# Nanobody substitutions against an Asp23/Gls24 family protein

The target was an Asp23/Gls24 family envelope stress response protein from Actinomycetes.

Target sequence: MSSEIADTIAAAVTGLPGVASLHAGMFGEVGTYLPGRRVVGVRVTESSTDIHVCIFADAAVRDTALRIRQAVSGLVTGPVNVTVEDVVGRGRDA

Starting nanobody (numbered sequentially along the chain): QVQLQESGGGLVQAGGSLRLSCAASGRSISNDNVGWYRQAPGKEREFVATIKWSGSTNYADSVKGRFTISRDNAKNTVYLQMNSLKPEDTAVYYCAAKRMLPLGGIAIRIGGLYWGQGTQVTVSS

Predicted structure:
Amino acid sequence: MSSEIADTIAAAVTGLPGVASLHAGMFGEVGTYLPGRRVVGVRVTESSTDIHVCIFADAAVRDTALRIRQAVSGLVTGPVNVTVEDVVGRGRDA
Amino acid sequence: QVQLQESGGGLVQAGGSLRLSCAASGRSISNDNVGWYRQAPGKEREFVATIKWSGSTNYADSVKGRFTISRDNAKNTVYLQMNSLKPEDTAVYYCAAKRMLPLGGIAIRIGGLYWGQGTQVTVSS
């Protein structure tokens, strides 16, 4: 149940413009464990959904975080909390 | 910009309890995400528990049900209540704080990561 929802959330988040990556927290503490794999940066509990990300420096960071919150709110019930752990540069082609 | 001072460590027998404190000075940490981390000799520093600016908590699997992180913003202090301690909990415990800018259901990191000096916890069998 939560295993498939974590994949859906991860896909929705990483598909948004301005999102560089999901972020596992400083020591890898944020994620959802599934059989044989882990969804980084997505934690779904009975009381909330927590999303940790890095956003590109050339994006509108606040607006991107709000879009993440809105997108994930359409997928789960209860509060959605979005944490921007870092703002990162694009590679050479970005 | 912020200074963190851990206290409350010590020597305790297995099954015992300790309460660690992380007192902040220089600024308020009421909008910080704050965590406890530990490092045993010869090992990497590992996550123990976090409390977000929102009050949301997260725990390492190895400590769930035994440890409780909490925040007292009036005292500018974060606590780690450690119950049912085991010898494998022996480590130096560090608190760390990341300043956040909360904007409703989002928060954006606006500062560096700051660490305390650590407090030793030793659990004897």
């Amino acid at each position: 149940m939560s295993s498939e929802i974590a994949d859906t959330i991860a896909a929705a988040v990483t598909g948004l413009p301005g999102v560089a990556s999901l972020h596992a927290g400083m020591f890898g503490e944020v994620g959802t464990y599934l059989p044989g794999r882990r969804v980084v940066g997505v934690r779904v509990t009975e009381s909330s959904t927590d999303i940790h990300v890095c956003i590109f420096a050339d994006a509108a960071v606040r607006d991107t975080a709000l879009r993440i919150r809105q997108a994930v709110s359409g997928l789960v019930t209860g509060p959605v909390n979005v944490t921007v752990e870092d703002v990162v540069g694009r590679g050479r082609d970005a | 910009q912020v200074q963190l001072q851990e206290s409350g460590g010590g020597l305790v027998q297995a099954g015992g309890s300790l309460r660690l404190s992380c007192a902040a000075s220089g600024r308020s940490i009421s909008n910080d995400n704050v965590g406890w981390y530990r490092q045993a000799p010869g090992k990497e520093r590992e996550f123990v528990a976090t409390i977000k600016w929102s009050g949301s908590t997260n725990y390492a699997d190895s400590v769930k049900g035994r440890f409780t992180i909490s925040r007292d913003n009036a005292k500018n202090t974060v606590y780690l209540q450690m119950n049912s301690l085991k010898p494998e909990d022996t480590a130096v415990y560090y608190c760390a704080a990341k300043r956040m800018l909360p904007l409703g259901g989002i928060a954006i990191r606006i500062g560096g990561l700051y660490w305390g000096q650590g407090t030793q916890v030793t659990v004897s069998s």

Every structure and binding effect described here was predicted by computation, not measured.

1. Ser56→Asp changed a CDR2 serine that only grazed the target's Ser48 and Asp50. The variant ranked better and became the parent. The new carboxylate sat close to target Asp50, where like charges should repel, so the contacts did not explain the gain.

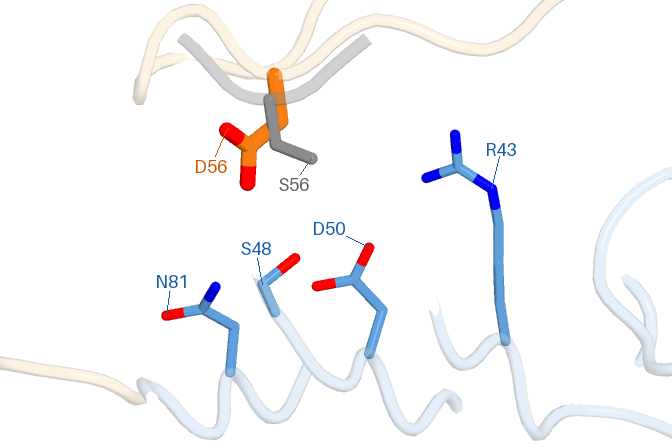
Ser56→Asp near target Arg43, Ser48 and Asp50, with the old side chain gray, the new one orange and target residues blue. Throughout, dashed lines are the polar contacts of just the one model drawn; the text goes by what most predictions agree on, which may be fewer bonds.

2. Asn58→Tyr replaced a CDR2 residue that hydrogen-bonded to the backbone of target Glu29 and rested against target Arg43. The predicted effect was strongly negative, and Asn58 stayed. Tyrosine lay against both target residues but lost the hydrogen bond. The small amide probably suited this loop backbone in a way that a bulky ring could not.

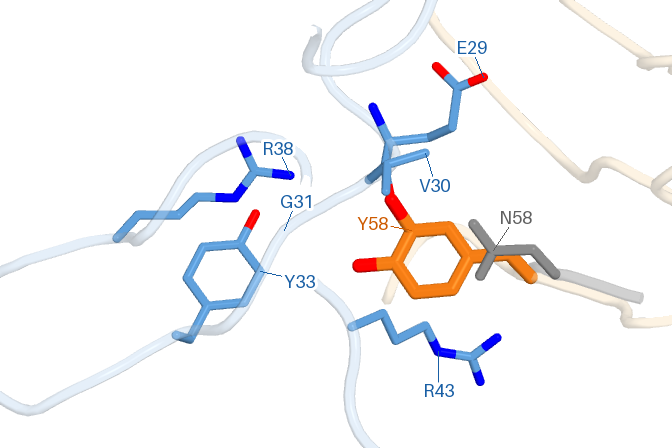
Asn58→Tyr with target Glu29, Val30 and Arg43.

3. Arg109→Met altered a CDR3 residue that paired its backbone with target Val84, hydrogen-bonded to the backbone of Glu85 and formed a salt bridge with Asp86. It ranked far worse than the parent and was dropped. Methionine kept the backbone pairing and touched both acidic residues, but without arginine's polar interactions. A neutral side chain was likely a poor match for this negatively charged stretch.

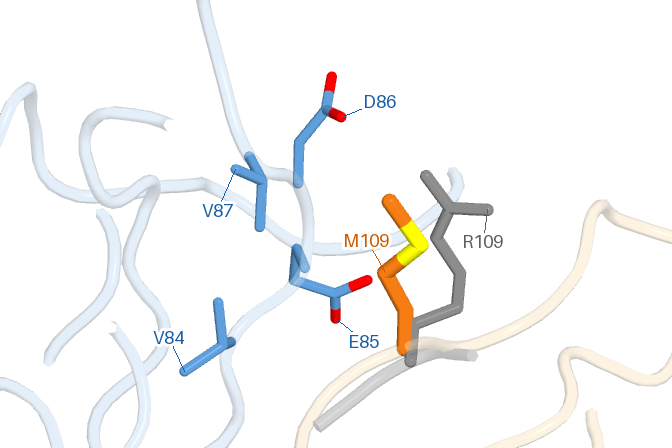
Arg109→Met beside target Val84, Glu85 and Asp86.

4. Arg109→Leu removed the same arginine, which linked CDR3 to target Val84, Glu85 and Asp86. This was predicted to destabilize the complex greatly, so the parent stood. The variant could not be placed reliably on the target, leaving no contacts to interpret. Loss of the positive charge was a plausible cause.

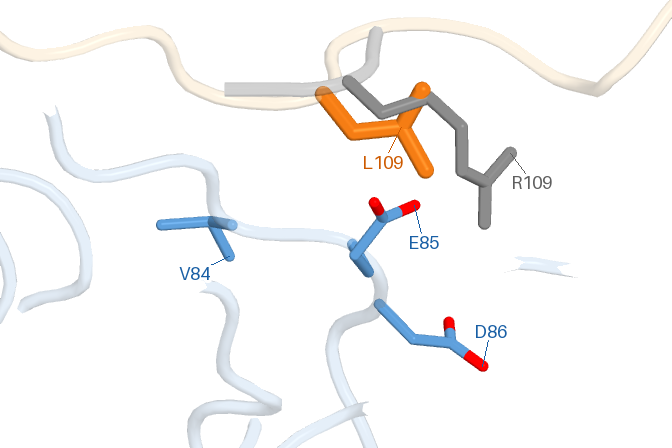
Arg109→Leu with target Val84, Glu85 and Asp86.

5. Lys98→Tyr exchanged a CDR3 lysine that formed a salt bridge with target Glu85. The predicted effect was positive, and Tyr98 was carried forward. The ring settled against target Met26. In the binder's CDR2, Lys52 traded a hydrogen bond to target His52 for a salt bridge with Glu29, while Trp53 met target Asn81 and hydrogen-bonded to Thr83. The gain may have owed as much to this wider adjustment as to the ring's own contact.

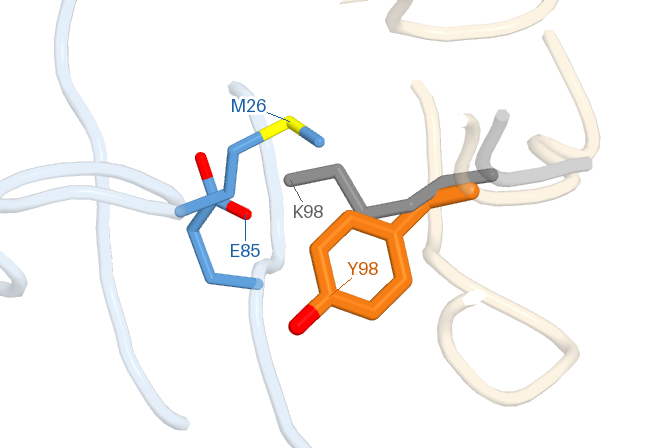
Lys98→Tyr with target Met26 and Glu85.

6. Asn33→Leu changed a CDR1 residue at the fringe of target Met26, Thr83 and Glu85. The variant ranked worse and was set aside. Leucine found no lasting partner on the target, and the newly acquired contacts of binder Lys52 and Trp53 disappeared. The asparagine may have mattered indirectly, by helping to position the neighboring CDR2 loop.

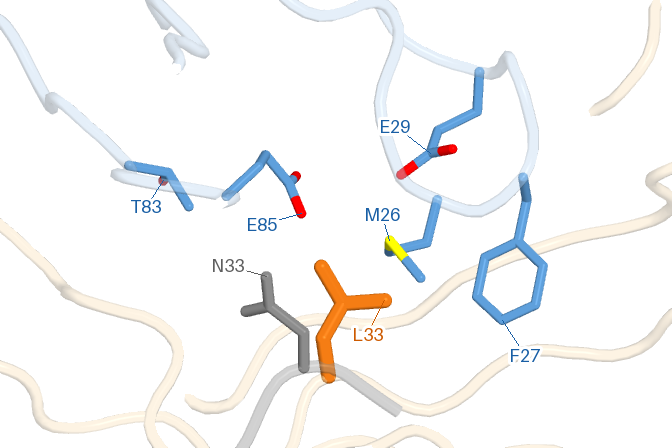
Asn33→Leu near target Met26, Thr83 and Glu85.

7. Tyr98→Phe took the hydroxyl off the ring that lay against target Met26. The predicted effect was large and negative, and tyrosine was retained. Phenylalanine still touched Met26, but binder Lys52 lost its salt bridge to target Glu29, and binder Trp53 let go of target Asn81 and Thr83. The hydroxyl therefore seemed important, perhaps because a polar tip suited the nearby target Glu85.

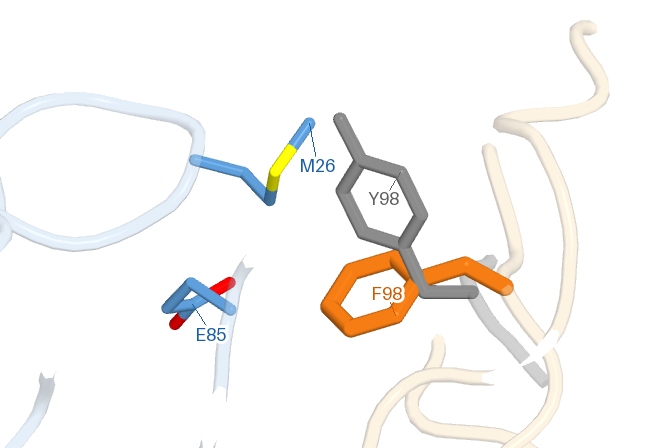
Tyr98→Phe beside target Met26 and Glu85.

8. Tyr98→Met put a flexible, nonpolar chain in place of the ring contacting target Met26. It ranked far worse, leaving the parent unchanged. Methionine also reached Met26, and the same Lys52 and Trp53 contacts fell away in the binder's CDR2. Hydrophobic contact with Met26 was apparently only part of what tyrosine supplied.

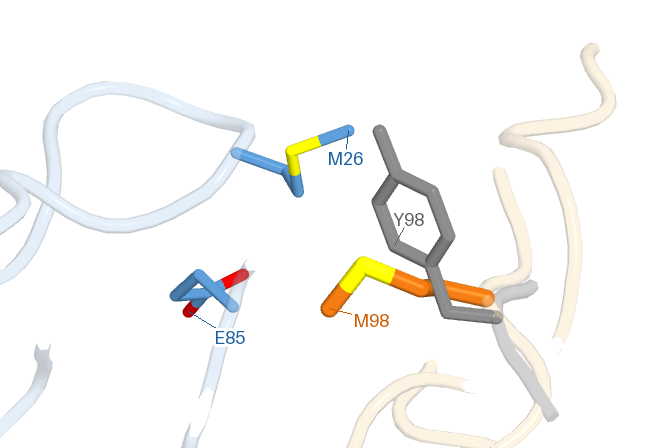
Tyr98→Met with target Met26 and Glu85.

9. Leu113→Trp enlarged a CDR3 residue that lightly brushed target Met26 and Phe27. The substitution was predicted to destabilize the complex severely and was not kept. Tryptophan pressed against Met26, but binder Phe47 lost target Glu29, and binder Trp53 lost target Asn81 and Thr83. The large indole probably nudged the nanobody out of its fit elsewhere.

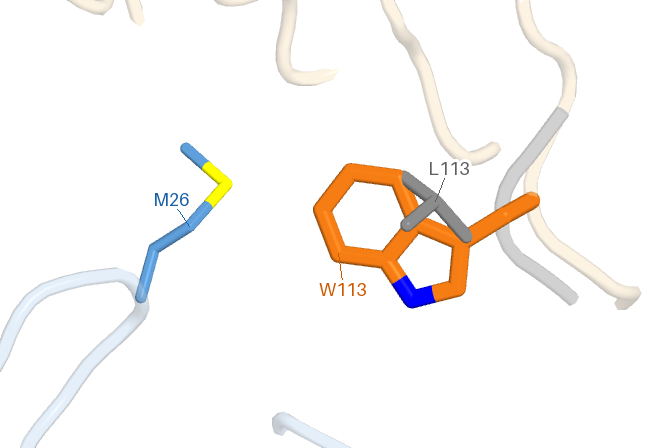
Leu113→Trp near target Met26, with the old binder laid onto the new pose.

10. Gly105→Pro replaced a CDR3 glycine whose backbone hydrogen-bonded to that of Val82, in a target strand. This variant ranked worse, so glycine remained. Proline touched Leu66 and Arg69 on the target's helix, but the Val82 bond was gone, as were the CDR2 contacts that had arrived with Tyr98. Proline has no backbone NH and restricts the chain's shape, either of which could have spoiled the strand pairing.

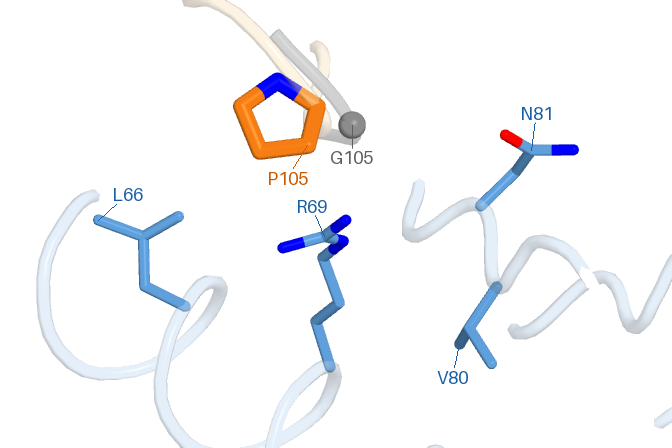
Gly105→Pro with target Leu66, Arg69, Val80 and Asn81.

11. Gly35→Tyr added a large side chain at a CDR1 position that had made no consistent contact with the target. It was predicted to stabilize the complex and joined the parent. The ring nestled against target Met26, Phe27 and Glu29 and hydrogen-bonded to Glu29. It likely filled space that glycine had left empty beside this loop, and it displaced no other contacts.

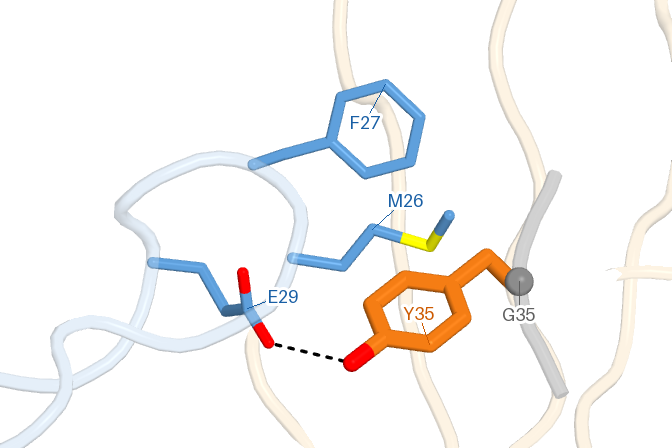
Gly35→Tyr with target Met26, Phe27 and Glu29.

12. Leu113→Val shortened the CDR3 leucine, which in this parent rested on target Met26. The variant ranked better and became the new parent. Valine kept the Met26 contact. Elsewhere, binder Asn58 gained a hydrogen bond to target Arg43 while easing off Glu29, and binder Tyr98 and Met100 reached target Glu85 and Thr83, respectively. Taken with the tryptophan result, this suggested that less bulk here let the surrounding surfaces close together.

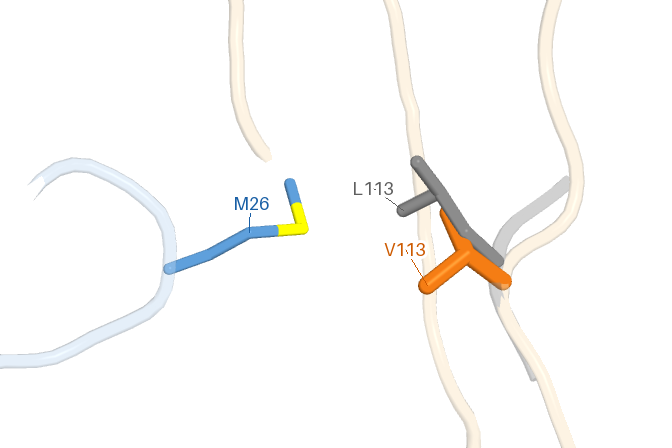
Leu113→Val beside target Met26.

13. Tyr35→Leu replaced the CDR1 ring that covered target Met26, Phe27 and Glu29 and now hydrogen-bonded to both Glu29 and the Met26 backbone. The predicted effect was strongly negative, and Tyr35 stayed. No dependable bound arrangement emerged. Leucine is shorter and has no hydroxyl, so it presumably could neither span the loop nor bond to it.

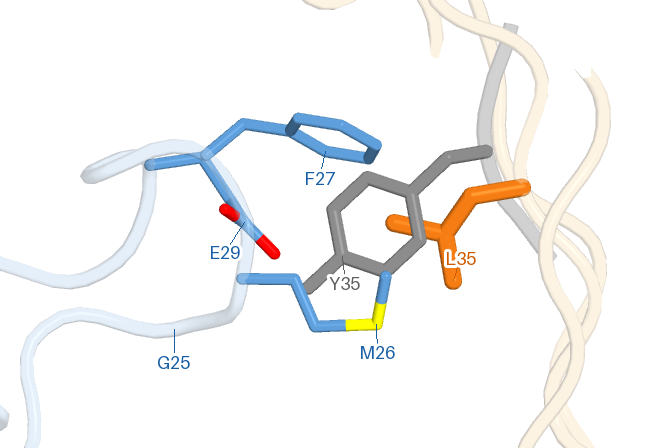
Tyr35→Leu near target Gly25, Met26, Phe27 and Glu29.

14. Asn58→Tyr came up again in the current parent, where the asparagine hydrogen-bonded to target Arg43 as well as the Glu29 backbone. It ranked far worse and was discarded. Tyrosine contacted target Glu29, Val30 and Arg43 and hydrogen-bonded to Asp50. However, the asparagine's bonds were lost, along with a salt bridge that binder Asp56 had by then formed with Arg43. The added surface apparently could not make up for that polar network.

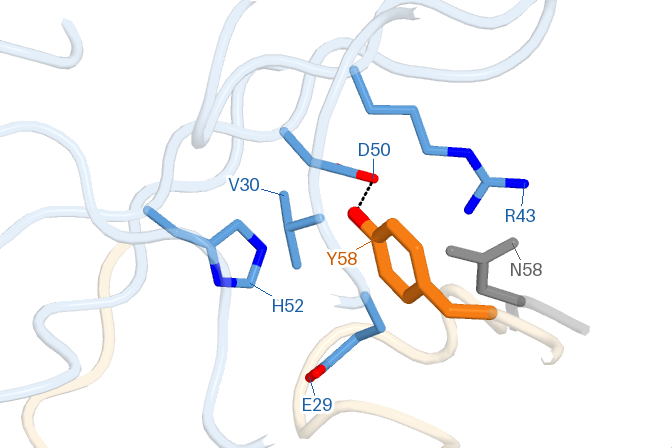
Asn58→Tyr among target Glu29, Val30, Arg43 and Asp50.

15. Tyr35→Thr put a small polar residue in place of the ring lying across target Met26, Phe27 and Glu29. The complex was predicted to be much less stable, and the parent was kept. The modelled placement was too uncertain to read contacts from. A hydroxyl on so short a side chain probably could not reach tyrosine's partners.

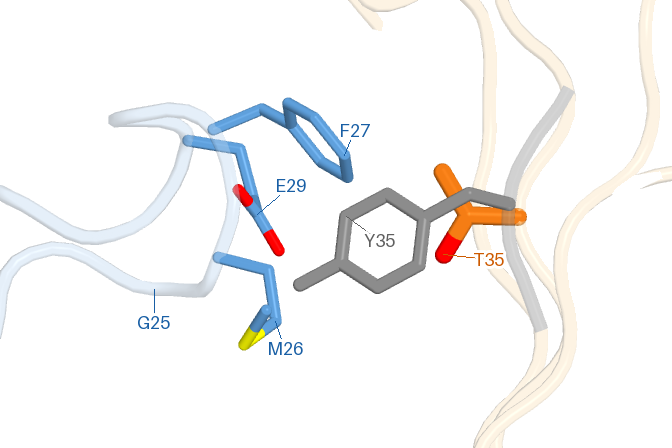
Tyr35→Thr with target Gly25, Met26, Phe27 and Glu29.

16. Thr57→His changed a CDR2 residue that hydrogen-bonded to target Arg43 through its own backbone. The ranking was essentially unchanged, and threonine stayed. Histidine preserved that bond, although binder Asp56 sat less snugly against Arg43. A contact made by the main chain likely depended little on which side chain was attached.

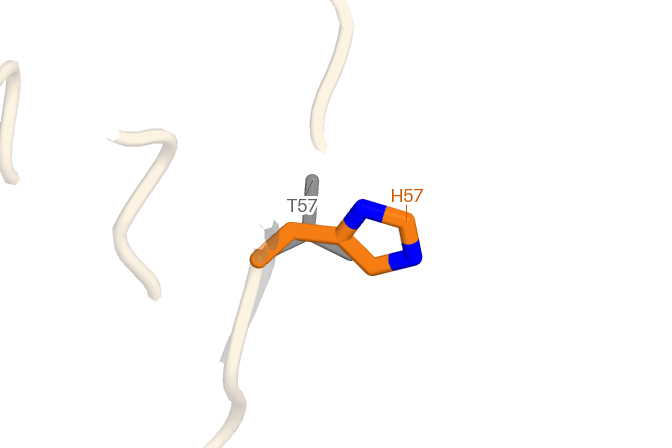
Thr57→His, with no target residue close enough to be drawn.

17. Asp56→Ser restored the original serine in place of an aspartate that formed a salt bridge with target Arg43 while lying against the like-charged Asp50. The predicted effect was about neutral, so Asp56 remained. Serine gave up the salt bridge but hydrogen-bonded to target Asp50. Lost attraction and relieved repulsion may have roughly cancelled, and aspartate's early advantage was not evident in this background.

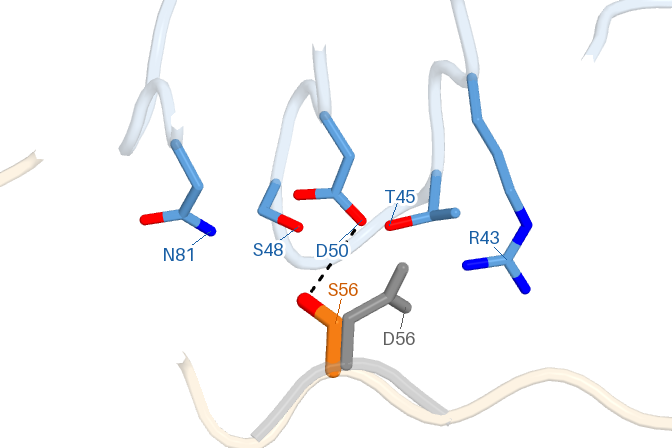
Asp56→Ser near target Arg43, Ser48 and Asp50.

18. Arg109→Ser trimmed the CDR3 arginine, which in this parent paired backbones with target Val84 and leaned on Glu85. The variant ranked far worse and was not adopted. Serine kept both contacts, but binder Tyr35 lost its bond to the target's Met26 backbone, and binder Asn58 lost its hold on target Arg43. The local contacts did not explain so large a drop. Arginine's length and charge may have helped seat the nanobody even without the earlier salt bridge to target Asp86.

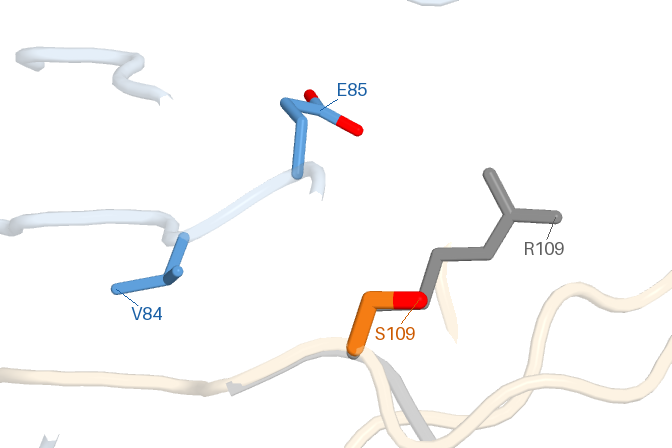
Arg109→Ser beside target Val84 and Glu85.

The best design was variant 12, which carried Gly35→Tyr + Ser56→Asp + Lys98→Tyr + Leu113→Val. It ranked far better than the starting nanobody, and its interface was predicted with confidence.

Final sequence: QVQLQESGGGLVQAGGSLRLSCAASGRSISNDNVYWYRQAPGKEREFVATIKWSGDTNYADSVKGRFTISRDNAKNTVYLQMNSLKPEDTAVYYCAAYRMLPLGGIAIRIGGVYWGQGTQVTVSS

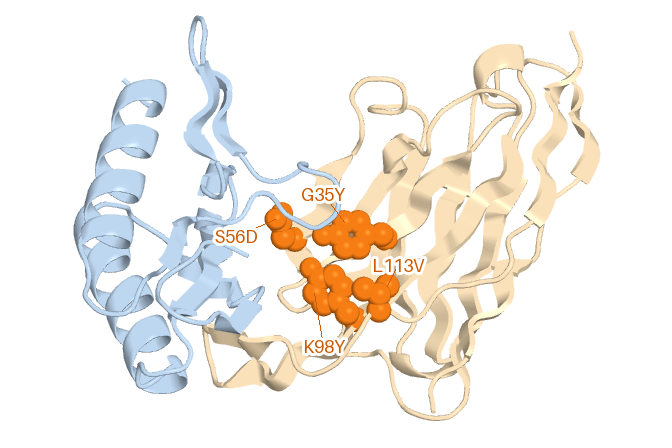
The whole final complex, with the target pale blue, the binder pale orange and side chains that differ from the start as orange spheres.

Against this target, the predictions favored a CDR3 that paired its backbone with the strand holding target Val82 and Val84, through binder Gly105, Ala107 and Arg109. Proline at 105 disrupted that pairing, and arginine at 109, beside the target's acidic Glu85 and Asp86, far outranked methionine, leucine and serine. Binder Leu103, Ile106 and Ile108 laid nonpolar side chains against the adjacent target helix, though none was varied.

At the target's Met26–Glu29 loop, the predictions favored tyrosine at binder positions 35 and 98, where each combined ring contact with hydrogen bonding, to target Glu29 and Glu85 respectively. Valine was preferred to larger residues at binder position 113, and the untested framework residues Tyr37 and Phe47 covered target Phe27.

In CDR2, the predictions favored a compact asparagine at 58, bridging the target's Glu29 backbone and Arg43, while positions 56 and 57 were more forgiving. The changes to avoid were extra bulk at 58 or 113, nonpolar replacements at 33, 98 or 109, and a smaller residue at 35. Several such variants kept or added local contacts while loosening those of binder Lys52 or Trp53, so a substitution was best judged across the whole modelled interface.